Reshaping a nanobody against a Streptomyces DeoR family regulator

The starting design was a 125-residue nanobody, modelled with all three of its binding loops against a mostly helical patch of a DeoR family transcriptional regulator from Streptomyces.

Target, possibly one domain of the protein: MSAHRDRQNRLLDAIRTHGGTWNTSSVLDLYKLTDPGVVCRHTARRDLDVLHRTGHLTVINEPNNRHYELSVRHRAAA

Starting nanobody: QVQLVESGGGLVQAGGSLRLSCAASGRSLSSYAMGWFRQAPGKEREFVAAIRWSNGRTYYADSVKGRFTISRDNAKNTVYLQMNSLKPEDTAVYYCAALFILYYGGGTIYLPVYWGQGTQVTVSS

Predicted complex (target, then binder):
Amino acid sequence: MSAHRDRQNRLLDAIRTHGGTWNTSSVLDLYKLTDPGVVCRHTARRDLDVLHRTGHLTVINEPNNRHYELSVRHRAAA
Amino acid sequence: QVQLVESGGGLVQAGGSLRLSCAASGRSLSSYAMGWFRQAPGKEREFVAAIRWSNGRTYYADSVKGRFTISRDNAKNTVYLQMNSLKPEDTAVYYCAALFILYYGGGTIYLPVYWGQGTQVTVSS
């Protein structure tokens, strides 16, 4: 399993555990603690896009506030 | 960047009460928790309480359960720590933190990312 997939799986686990809405900045903050290697805003953005494209996250496209949350089947009260 | 500004520290008699506030600015807290850590002289910084922003779930250290209450005001991006039945052992610098709360192997892990400047709480006997 690639290093990119491992990081993306850790991100998904964190989102499942913590909940809430996530964007590039909050993912980067998480990575500073869990994946302190060579990570940048581009990596965080790409990882969120991968999780969205693979059906794990729903994207909310608001002006100047693109963010993600767990897909609908995981949000009973939404 | 998240900026944290604490207030409400001071001197109080044992058995008294004090309310700490921490105002956050910079960006949305929706993916974070907010909480408090404290450090007494000569000791390591220790977890006190946290609240998960997404759903308001609260977490407390055993030493403060039943005496301290953490709460939030979403509109003001502010977290509060109501400290009742204070003891001299509660004397410390209290730090507000933005953090992630994760679950590993049956345990809860607190991962602070941003810190406030700290506010002194002194409980006299």
């Amino acid at each position: 399993m690639s290093a990119h997939r491992d990081r993306q799986n850790r991100l998904l686990d964190a989102i499942r555990t913590h909940g809430g809405t996530w964007n590039t900045s909050s993912v980067l903050d998480l990575y500073k603690l869990t994946d302190p290697g060579v990570v940048c805003r581009h990596t965080a953005r790409r990882d969120l896009d991968v999780l969205h494209r693979t059906g794990h996250l729903t994207v909310i496209n608001e002006p100047n506030n693109r963010h993600y949350e767990l897909s609908v089947r995981h949000r009973a009260a939404a | 960047q998240v900026q944290l500004v604490e207030s409400g520290g001071g001197l109080v008699q044992a058995g008294g009460s004090l309310r700490l506030s921490c105002a956050a600015s910079g960006r949305s807290l929706s993916s974070y928790a907010m909480g408090w850590f404290r450090q007494a002289p000569g000791k390591e910084r220790e977890f006190v309480a946290a609240i998960r922003w997404s759903n308001g779930r609260t977490y407390y250290a055993d030493s403060v359960k039943g005496r301290f209450t953490i709460s939030r005001d979403n509109a003001k991006n502010t977290v509060y720590l109501q400290m009742n039945s204070l003891k001299p052992e509660d004397t410390a610098v209290y730090y507000c933190a933005a953090l992630f709360i994760l679950y590993y192997g049956g345990g809860t892990i607190y991962l602070p990312v941003y810190w406030g400047q700290g506010t002194q709480v002194t409980v006299s006997s």

Numbering runs sequentially along each chain, without an antibody scheme. In CDR1, Arg27 formed a salt bridge with target Asp29, while Ser30, Ser31 and Tyr32 hydrogen-bonded to target Thr21, Ser26 and Asp29, respectively. CDR2 reached the backbone of target Thr17 and His18, and CDR3 laid hydrophobic side chains against target His18, Trp22, Leu30 and Leu33.

Every structure and outcome here comes from computation, and no affinity was measured. A script chose the mutations, applying each set to the running best, initially the starting design.

The first candidate was Ser54Asn + Val113Arg. Ser54 had hydrogen-bonded to the backbone of target His18, and Val113 had rested on target Asp29 and Leu33. This binder was predicted to badly underperform the running best. No reliable pose emerged. A long, charged arginine may suit the leucine surface poorly, though Asn54 could also have been responsible.

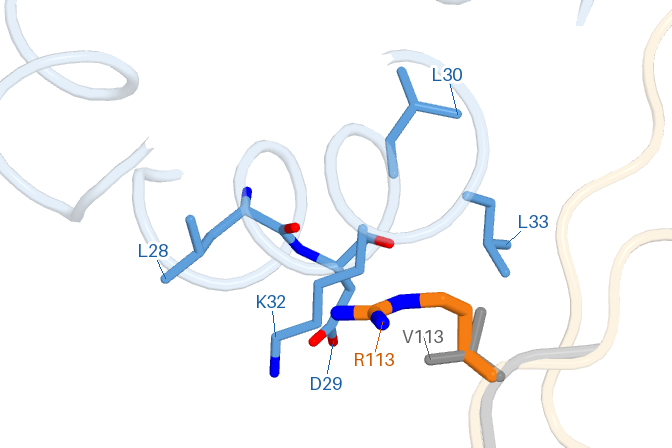
Val113Arg overlaid on the earlier pose near target Asp29 and Leu33, with the old side chain gray, the new one orange and target residues blue. The close-ups each come from a single predicted structure, whose polar contacts are dashed; some don't hold up in repeat predictions, and the text doesn't count them.

Tyr32Gln replaced a CDR1 ring that lay against target Ser26 and Asp29 and hydrogen-bonded to the latter. So here was the deal with this variant: it was predicted to bind far worse. Its placement became uncertain. Glutamine can donate hydrogen bonds, so the missing ingredient was probably tyrosine's flat, rigid shape.

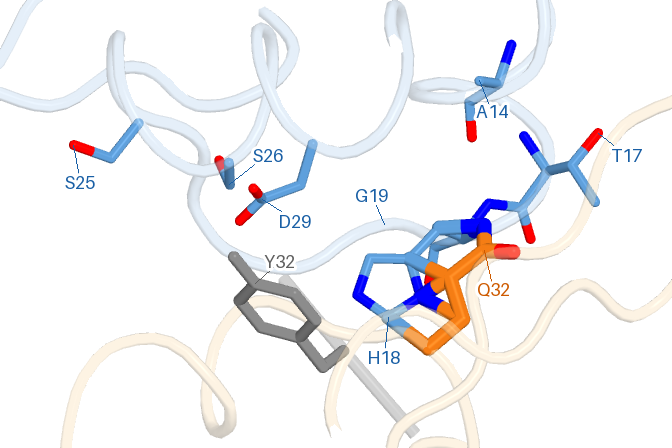
Tyr32Gln with target His18, Ser26 and Asp29.

Tyr103Ser shrank a CDR3 residue that only grazed target Thr17. Predicted affinity was essentially unchanged, and the starting design stayed. Ser103 found no lasting contact. Elsewhere, Ser31 gained a hydrogen bond to the backbone of target Thr21, and Leu102 lost touch with target Ala14. The ring apparently contributed little in this design.

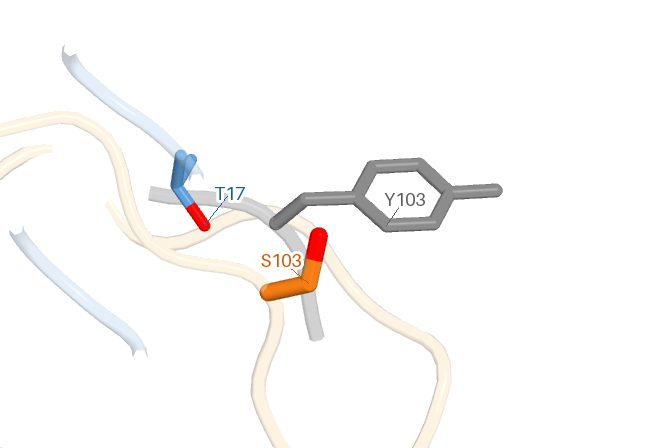
Tyr103Ser with target Thr17.

Tyr32Asp returned to the ring lying on target Ser26 and Asp29. The binder's predicted grip was greatly loosened, and it had no dependable pose. Besides removing the ring, this mutation would put a negative charge near target Asp29, where repulsion is likely.

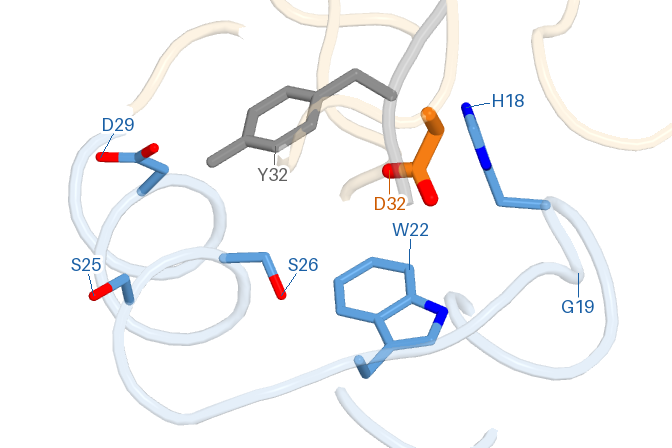
Tyr32Asp overlaid on the earlier pose near target Ser26 and Asp29.

Leu99Asp + Phe100Leu changed neighbors in CDR3. Leu99 had brushed target His18, while Phe100 had nestled among target His18, Trp22, Asp29 and Leu30. When these went into the binder, predicted affinity fell steeply. The complex could not be modelled with confidence. Leucine may underfill the phenylalanine's site, or the new charge may have disturbed the loop.

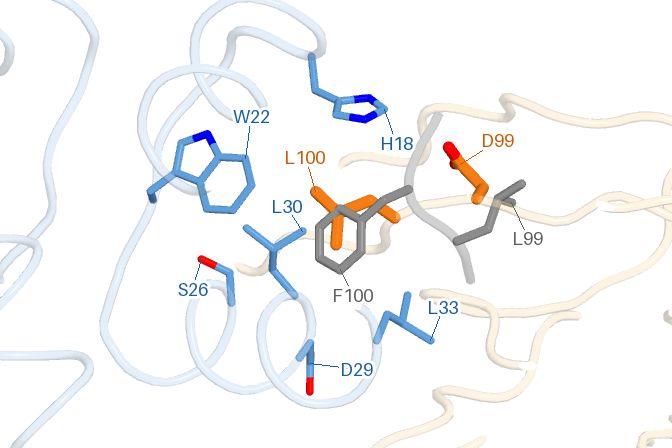
Leu99Asp + Phe100Leu with target His18, Trp22, Asp29 and Leu30.

Next came Ala33Thr + Tyr114Asn. Ala33 had been at the fringe of target His18, and Tyr114 had leaned on target Asp29 and hydrogen-bonded to it. The result was an improvement in predicted binding, and this became the running best. Thr33 still only skimmed target His18, while Asn114 had no persistent contact. Those contacts do not explain the gain, but they suggest that Tyr114's bond was dispensable.

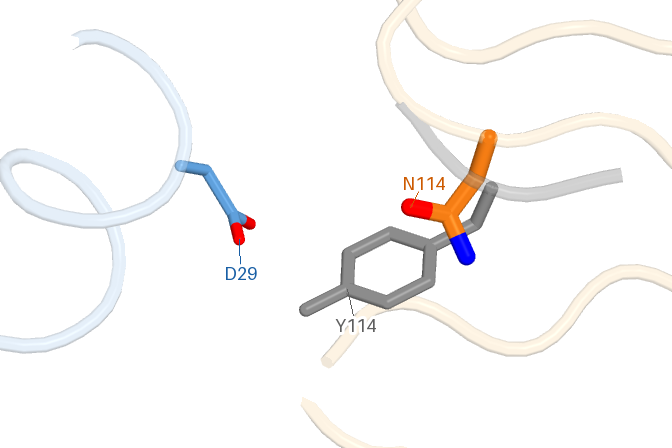
Tyr114Asn with target Asp29.

Ser28Phe + Phe100Pro altered a serine that scarcely reached target Thr21 and the ring seated by target His18, Trp22 and Leu30. This binder was predicted to fall far short of the running best. It had no convincing pose. Proline would remove the aromatic surface and constrain the backbone, although the added bulk at binder position 28 may also have mattered.

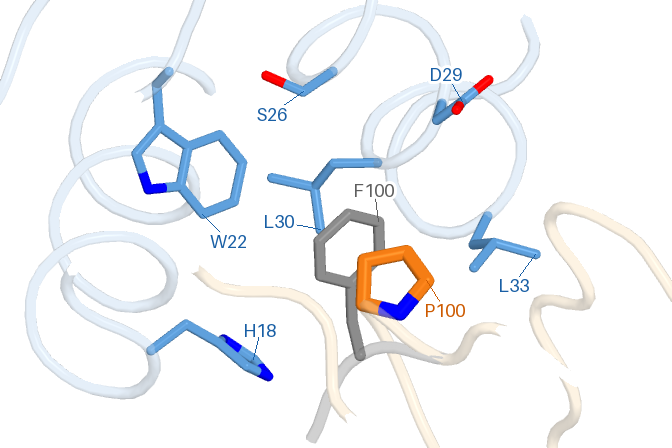
Phe100Pro overlaid on the earlier pose near target His18, Trp22 and Leu30.

Tyr32Ala + Leu111Phe changed the tyrosine on target Ser26 and Asp29, along with a CDR3 leucine resting on target Leu33. This variant was expected to bind much worse. No trustworthy arrangement emerged. Given the earlier single mutations, losing Tyr32 could have been enough, so little can be inferred about Phe111.

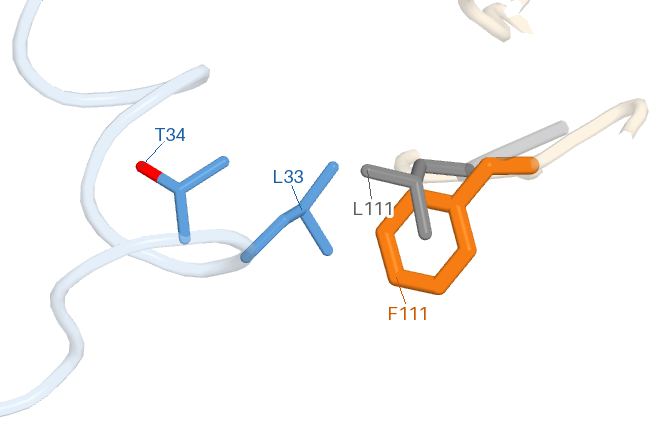
Leu111Phe overlaid on the earlier pose near target Leu33 and Thr34.

In Tyr104Leu + Leu111Pro, the tyrosine had no consistent target contact, and the leucine had sat against target Leu33. Predicted affinity improved, and both mutations were carried forward. Leu104 stayed off the target, while Pro111 kept the contact with target Leu33. Proline may have stiffened CDR3 while still supplying a nonpolar surface, but neither mutation was tested alone.

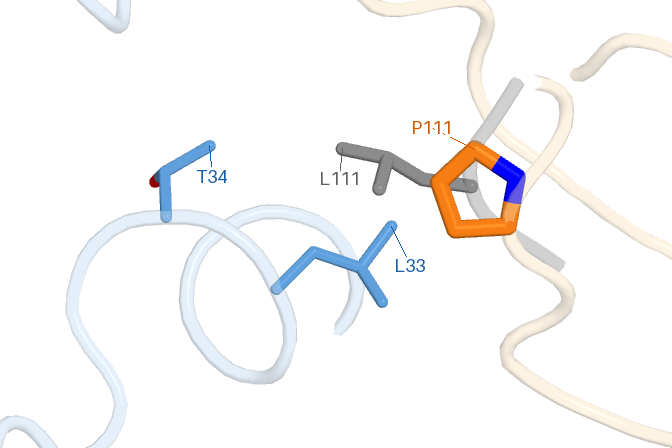
Leu111Pro with target Leu33 and Thr34.

Arg27Ser + Tyr32His changed two partners of target Asp29. Arg27 held the salt bridge and, in the running best, a hydrogen bond to the backbone of target Ser25. Tyr32 still lay on target Ser26 and Asp29. The modelled grip was loosened. Ser27 merely brushed target Ser25, while His32 retained the contact with target Ser26 and the hydrogen bond to Asp29. Histidine's ring seemed a partial substitute for tyrosine, and the decline could reflect its smaller size, the lost salt bridge or both.

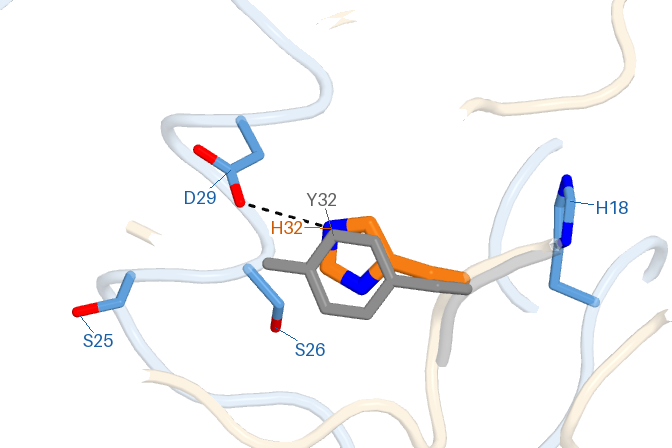
Tyr32His with target His18, Ser25, Ser26 and Asp29.

Phe100Arg replaced the ring that now touched target Leu33 as well as His18, Trp22, Asp29 and Leu30. With arginine there, predicted affinity dropped sharply, and the pose became unreliable. Although target Asp29 offered an opposite charge, the surrounding rings and leucines probably favored a hydrophobic occupant.

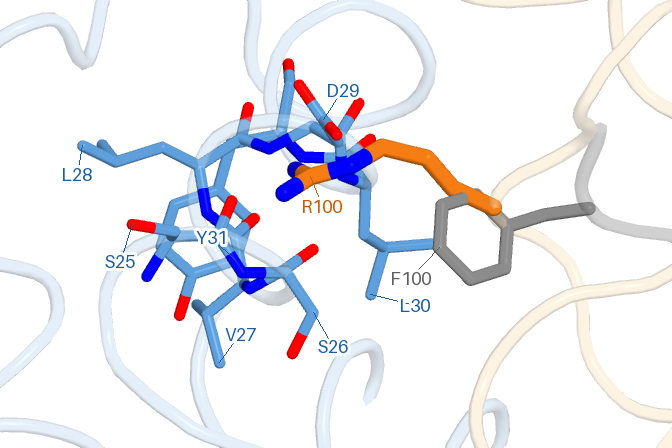
Phe100Arg overlaid on the earlier pose near target Ser26, Asp29 and Leu30.

Arg52Ile changed a CDR2 residue that lay along target Thr17 and His18 and hydrogen-bonded to the Thr17 backbone. Introducing it brought better predicted binding and a new running best. Ile52 kept only the contact with target His18, and Ser54 lost its contact with target Gly19. A compact hydrophobic group may cover the histidine at less cost than a flexible, charged arginine that must be held still and partly stripped of water.

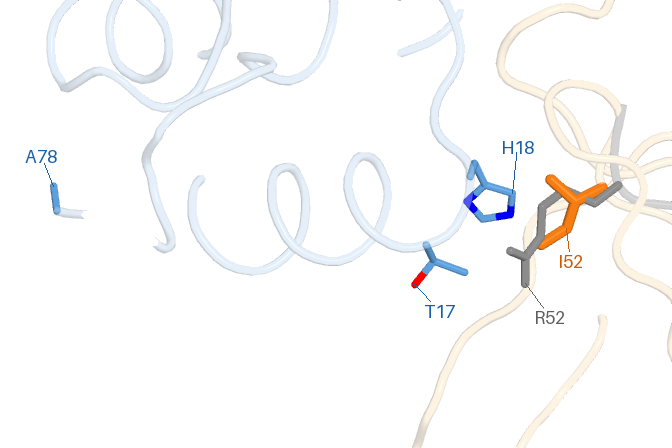
Arg52Ile with target Thr17 and His18.

Ile52Leu then swapped that residue on target His18 for its isomer. This binder was predicted to roughly match the running best, so Ile52 stayed. Leu52 rested on the same histidine, suggesting that size and hydrophobicity mattered more than where the side chain branched.

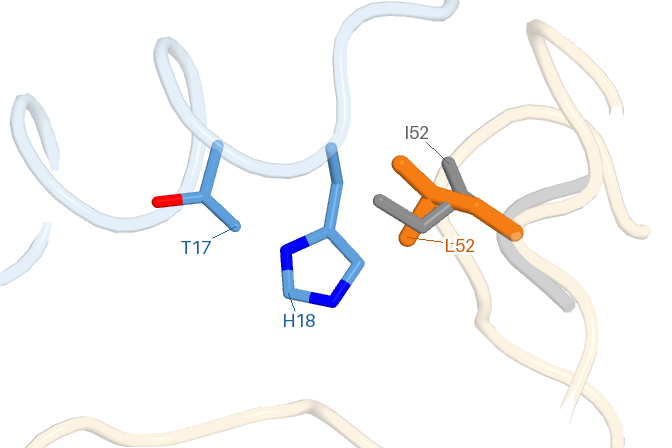
Ile52Leu with target Thr17 and His18.

Leu102Val + Tyr103Leu trimmed two CDR3 residues that by now rested on target Thr34 and Thr17, respectively. This variant was predicted to bind far worse. Val102 hardly reached its threonine, and Leu103 made no stable contact. Shorter side chains apparently could not span the site. Tyr103 had been replaceable earlier, which points toward Leu102, but the tyrosine had since become more engaged.

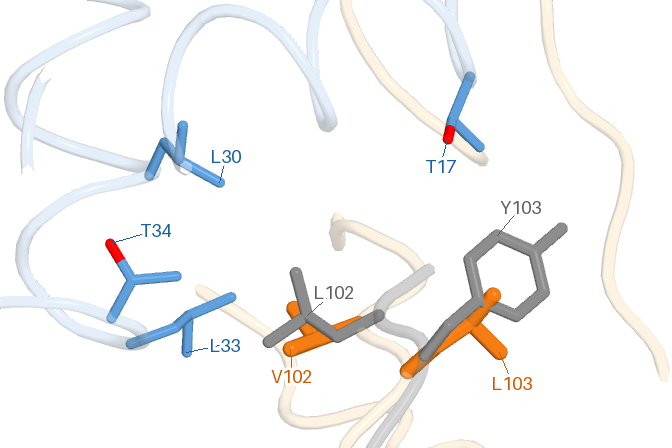
Leu102Val + Tyr103Leu with target Thr17, Leu30, Leu33 and Thr34.

Phe100Tyr + Leu102Phe enlarged the ring among target His18, Trp22 and Leu30, and the leucine on target Thr34. Predicted affinity was greatly reduced, with no credible pose. A hydroxyl might be hard to bury in that site, or the extra ring might crowd its surroundings; the pair could not distinguish these explanations.

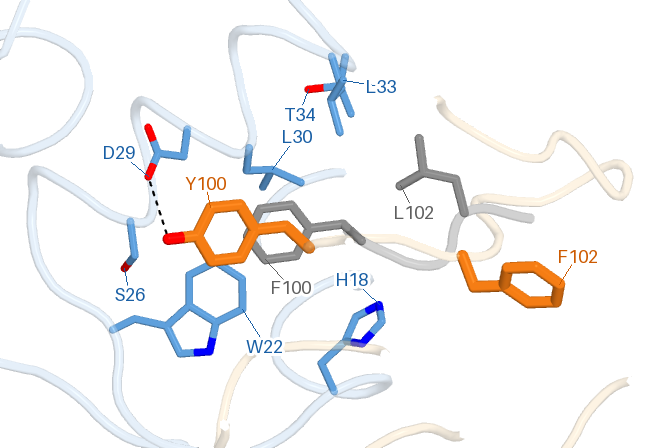
Phe100Tyr + Leu102Phe with target His18, Trp22, Leu30 and Thr34.

Thr33Ser + Ile52Arg changed two neighbors of target His18. Thr33 hydrogen-bonded to it in the running best, and Ile52 lay against it. The predicted grip was loosened a great deal. Arg52 recovered its old contacts, including the bond to the backbone of target Thr17, but Ser33 only grazed target His18, and Leu102 left target Thr34. Undoing the isoleucine likely explained part of the loss, and threonine's methyl may also have helped orient its hydroxyl.

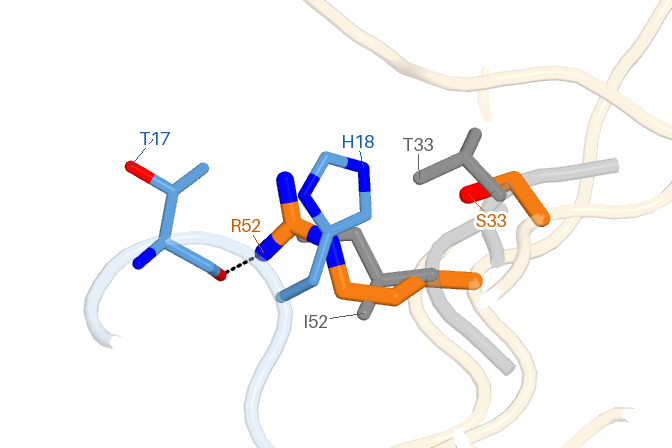
Thr33Ser + Ile52Arg with target Thr17 and His18.

Ser54Lys + Pro111Phe replaced the serine bonded to the backbone of target His18 and the proline on target Leu33. With both in the binder, predicted affinity fell a long way. Lys54 lost the bond and only skirted target His18 and Gly20. Phe111 still met target Leu33, but Phe100 no longer did, and Tyr103 left target Thr17. Lysine was probably too long for the backbone bond, and the larger ring may have shifted CDR3.

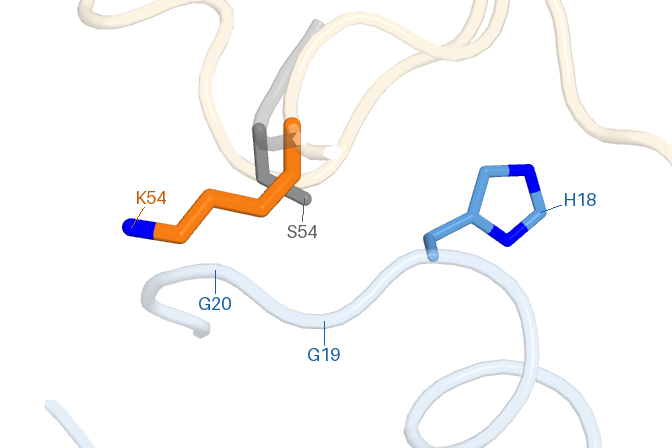
Ser54Lys with target His18, Gly19 and Gly20.

Pro111Gly removed the side chain resting on target Leu33. What followed was a large decline in predicted binding. Gly111 had little contact with that leucine, and new contacts from Tyr110 to target Leu33 and from Arg27 to the backbone of target Ser25 did not compensate. Since both leucine and proline had served here, the position likely needed a nonpolar side chain, and glycine may also have made the loop too flexible.

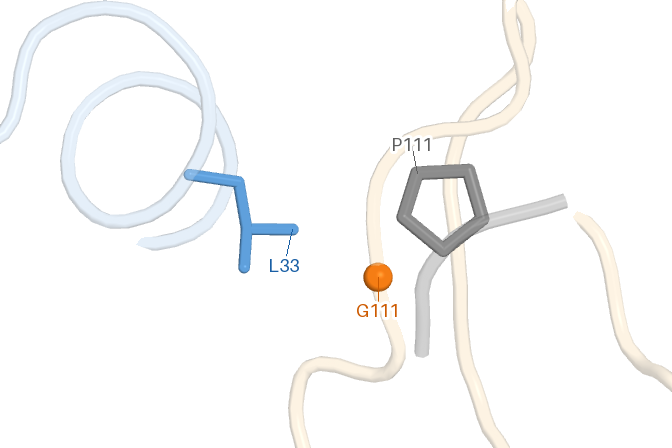
Pro111Gly with target Leu33.

The best design overall carried Ala33Thr + Arg52Ile + Tyr104Leu + Leu111Pro + Tyr114Asn. It had a confidently modelled interface and was predicted to bind far better than the starting design.

Its sequence: QVQLVESGGGLVQAGGSLRLSCAASGRSLSSYTMGWFRQAPGKEREFVAAIIWSNGRTYYADSVKGRFTISRDNAKNTVYLQMNSLKPEDTAVYYCAALFILYLGGGTIYPPVNWGQGTQVTVSS

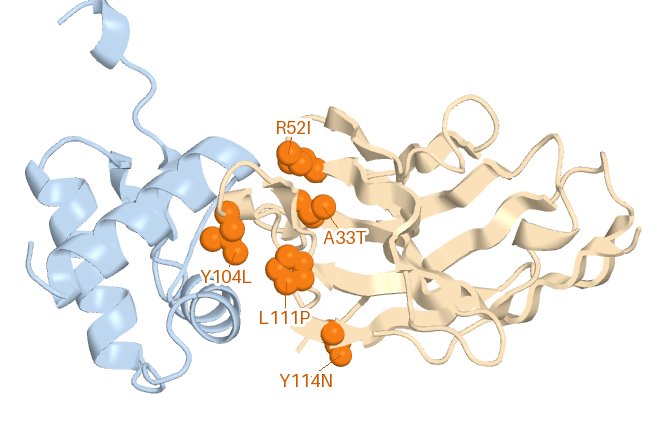
The whole final complex, with the target pale blue, the binder pale orange and side chains that differ from the start as orange spheres.

For this target, the predictions favor a binder built around two aromatic residues. Phe100 sits among target His18, Trp22, Asp29, Leu30 and Leu33, and Tyr32 covers target Ser26 while hydrogen-bonding to Asp29. Every candidate that changed either fared worse, although several carried a second mutation. Around them, Arg27 supplies a salt bridge to target Asp29, and Ser30 and Ser31 bond to target Thr21 and Ser26.

At target His18, the predictions favor isoleucine or leucine at binder position 52, alongside hydrogen bonds from Thr33, Ser54 and the Ile101 backbone. Target Leu33 appears to suit modest nonpolar side chains, supplied by Pro111 and Val113, while Leu102 and Tyr103 reach out to target Thr34 and Thr17.

The predictions argue most directly against arginine at binder positions 52 and 100, glutamine or aspartate at 32, and glycine at 111. Paired mutations also cast doubt on larger residues at 54, a charge at 113 and resizing Leu102. Extra hydrogen bonds alone were a poor guide, since two of the predicted improvements gave one up.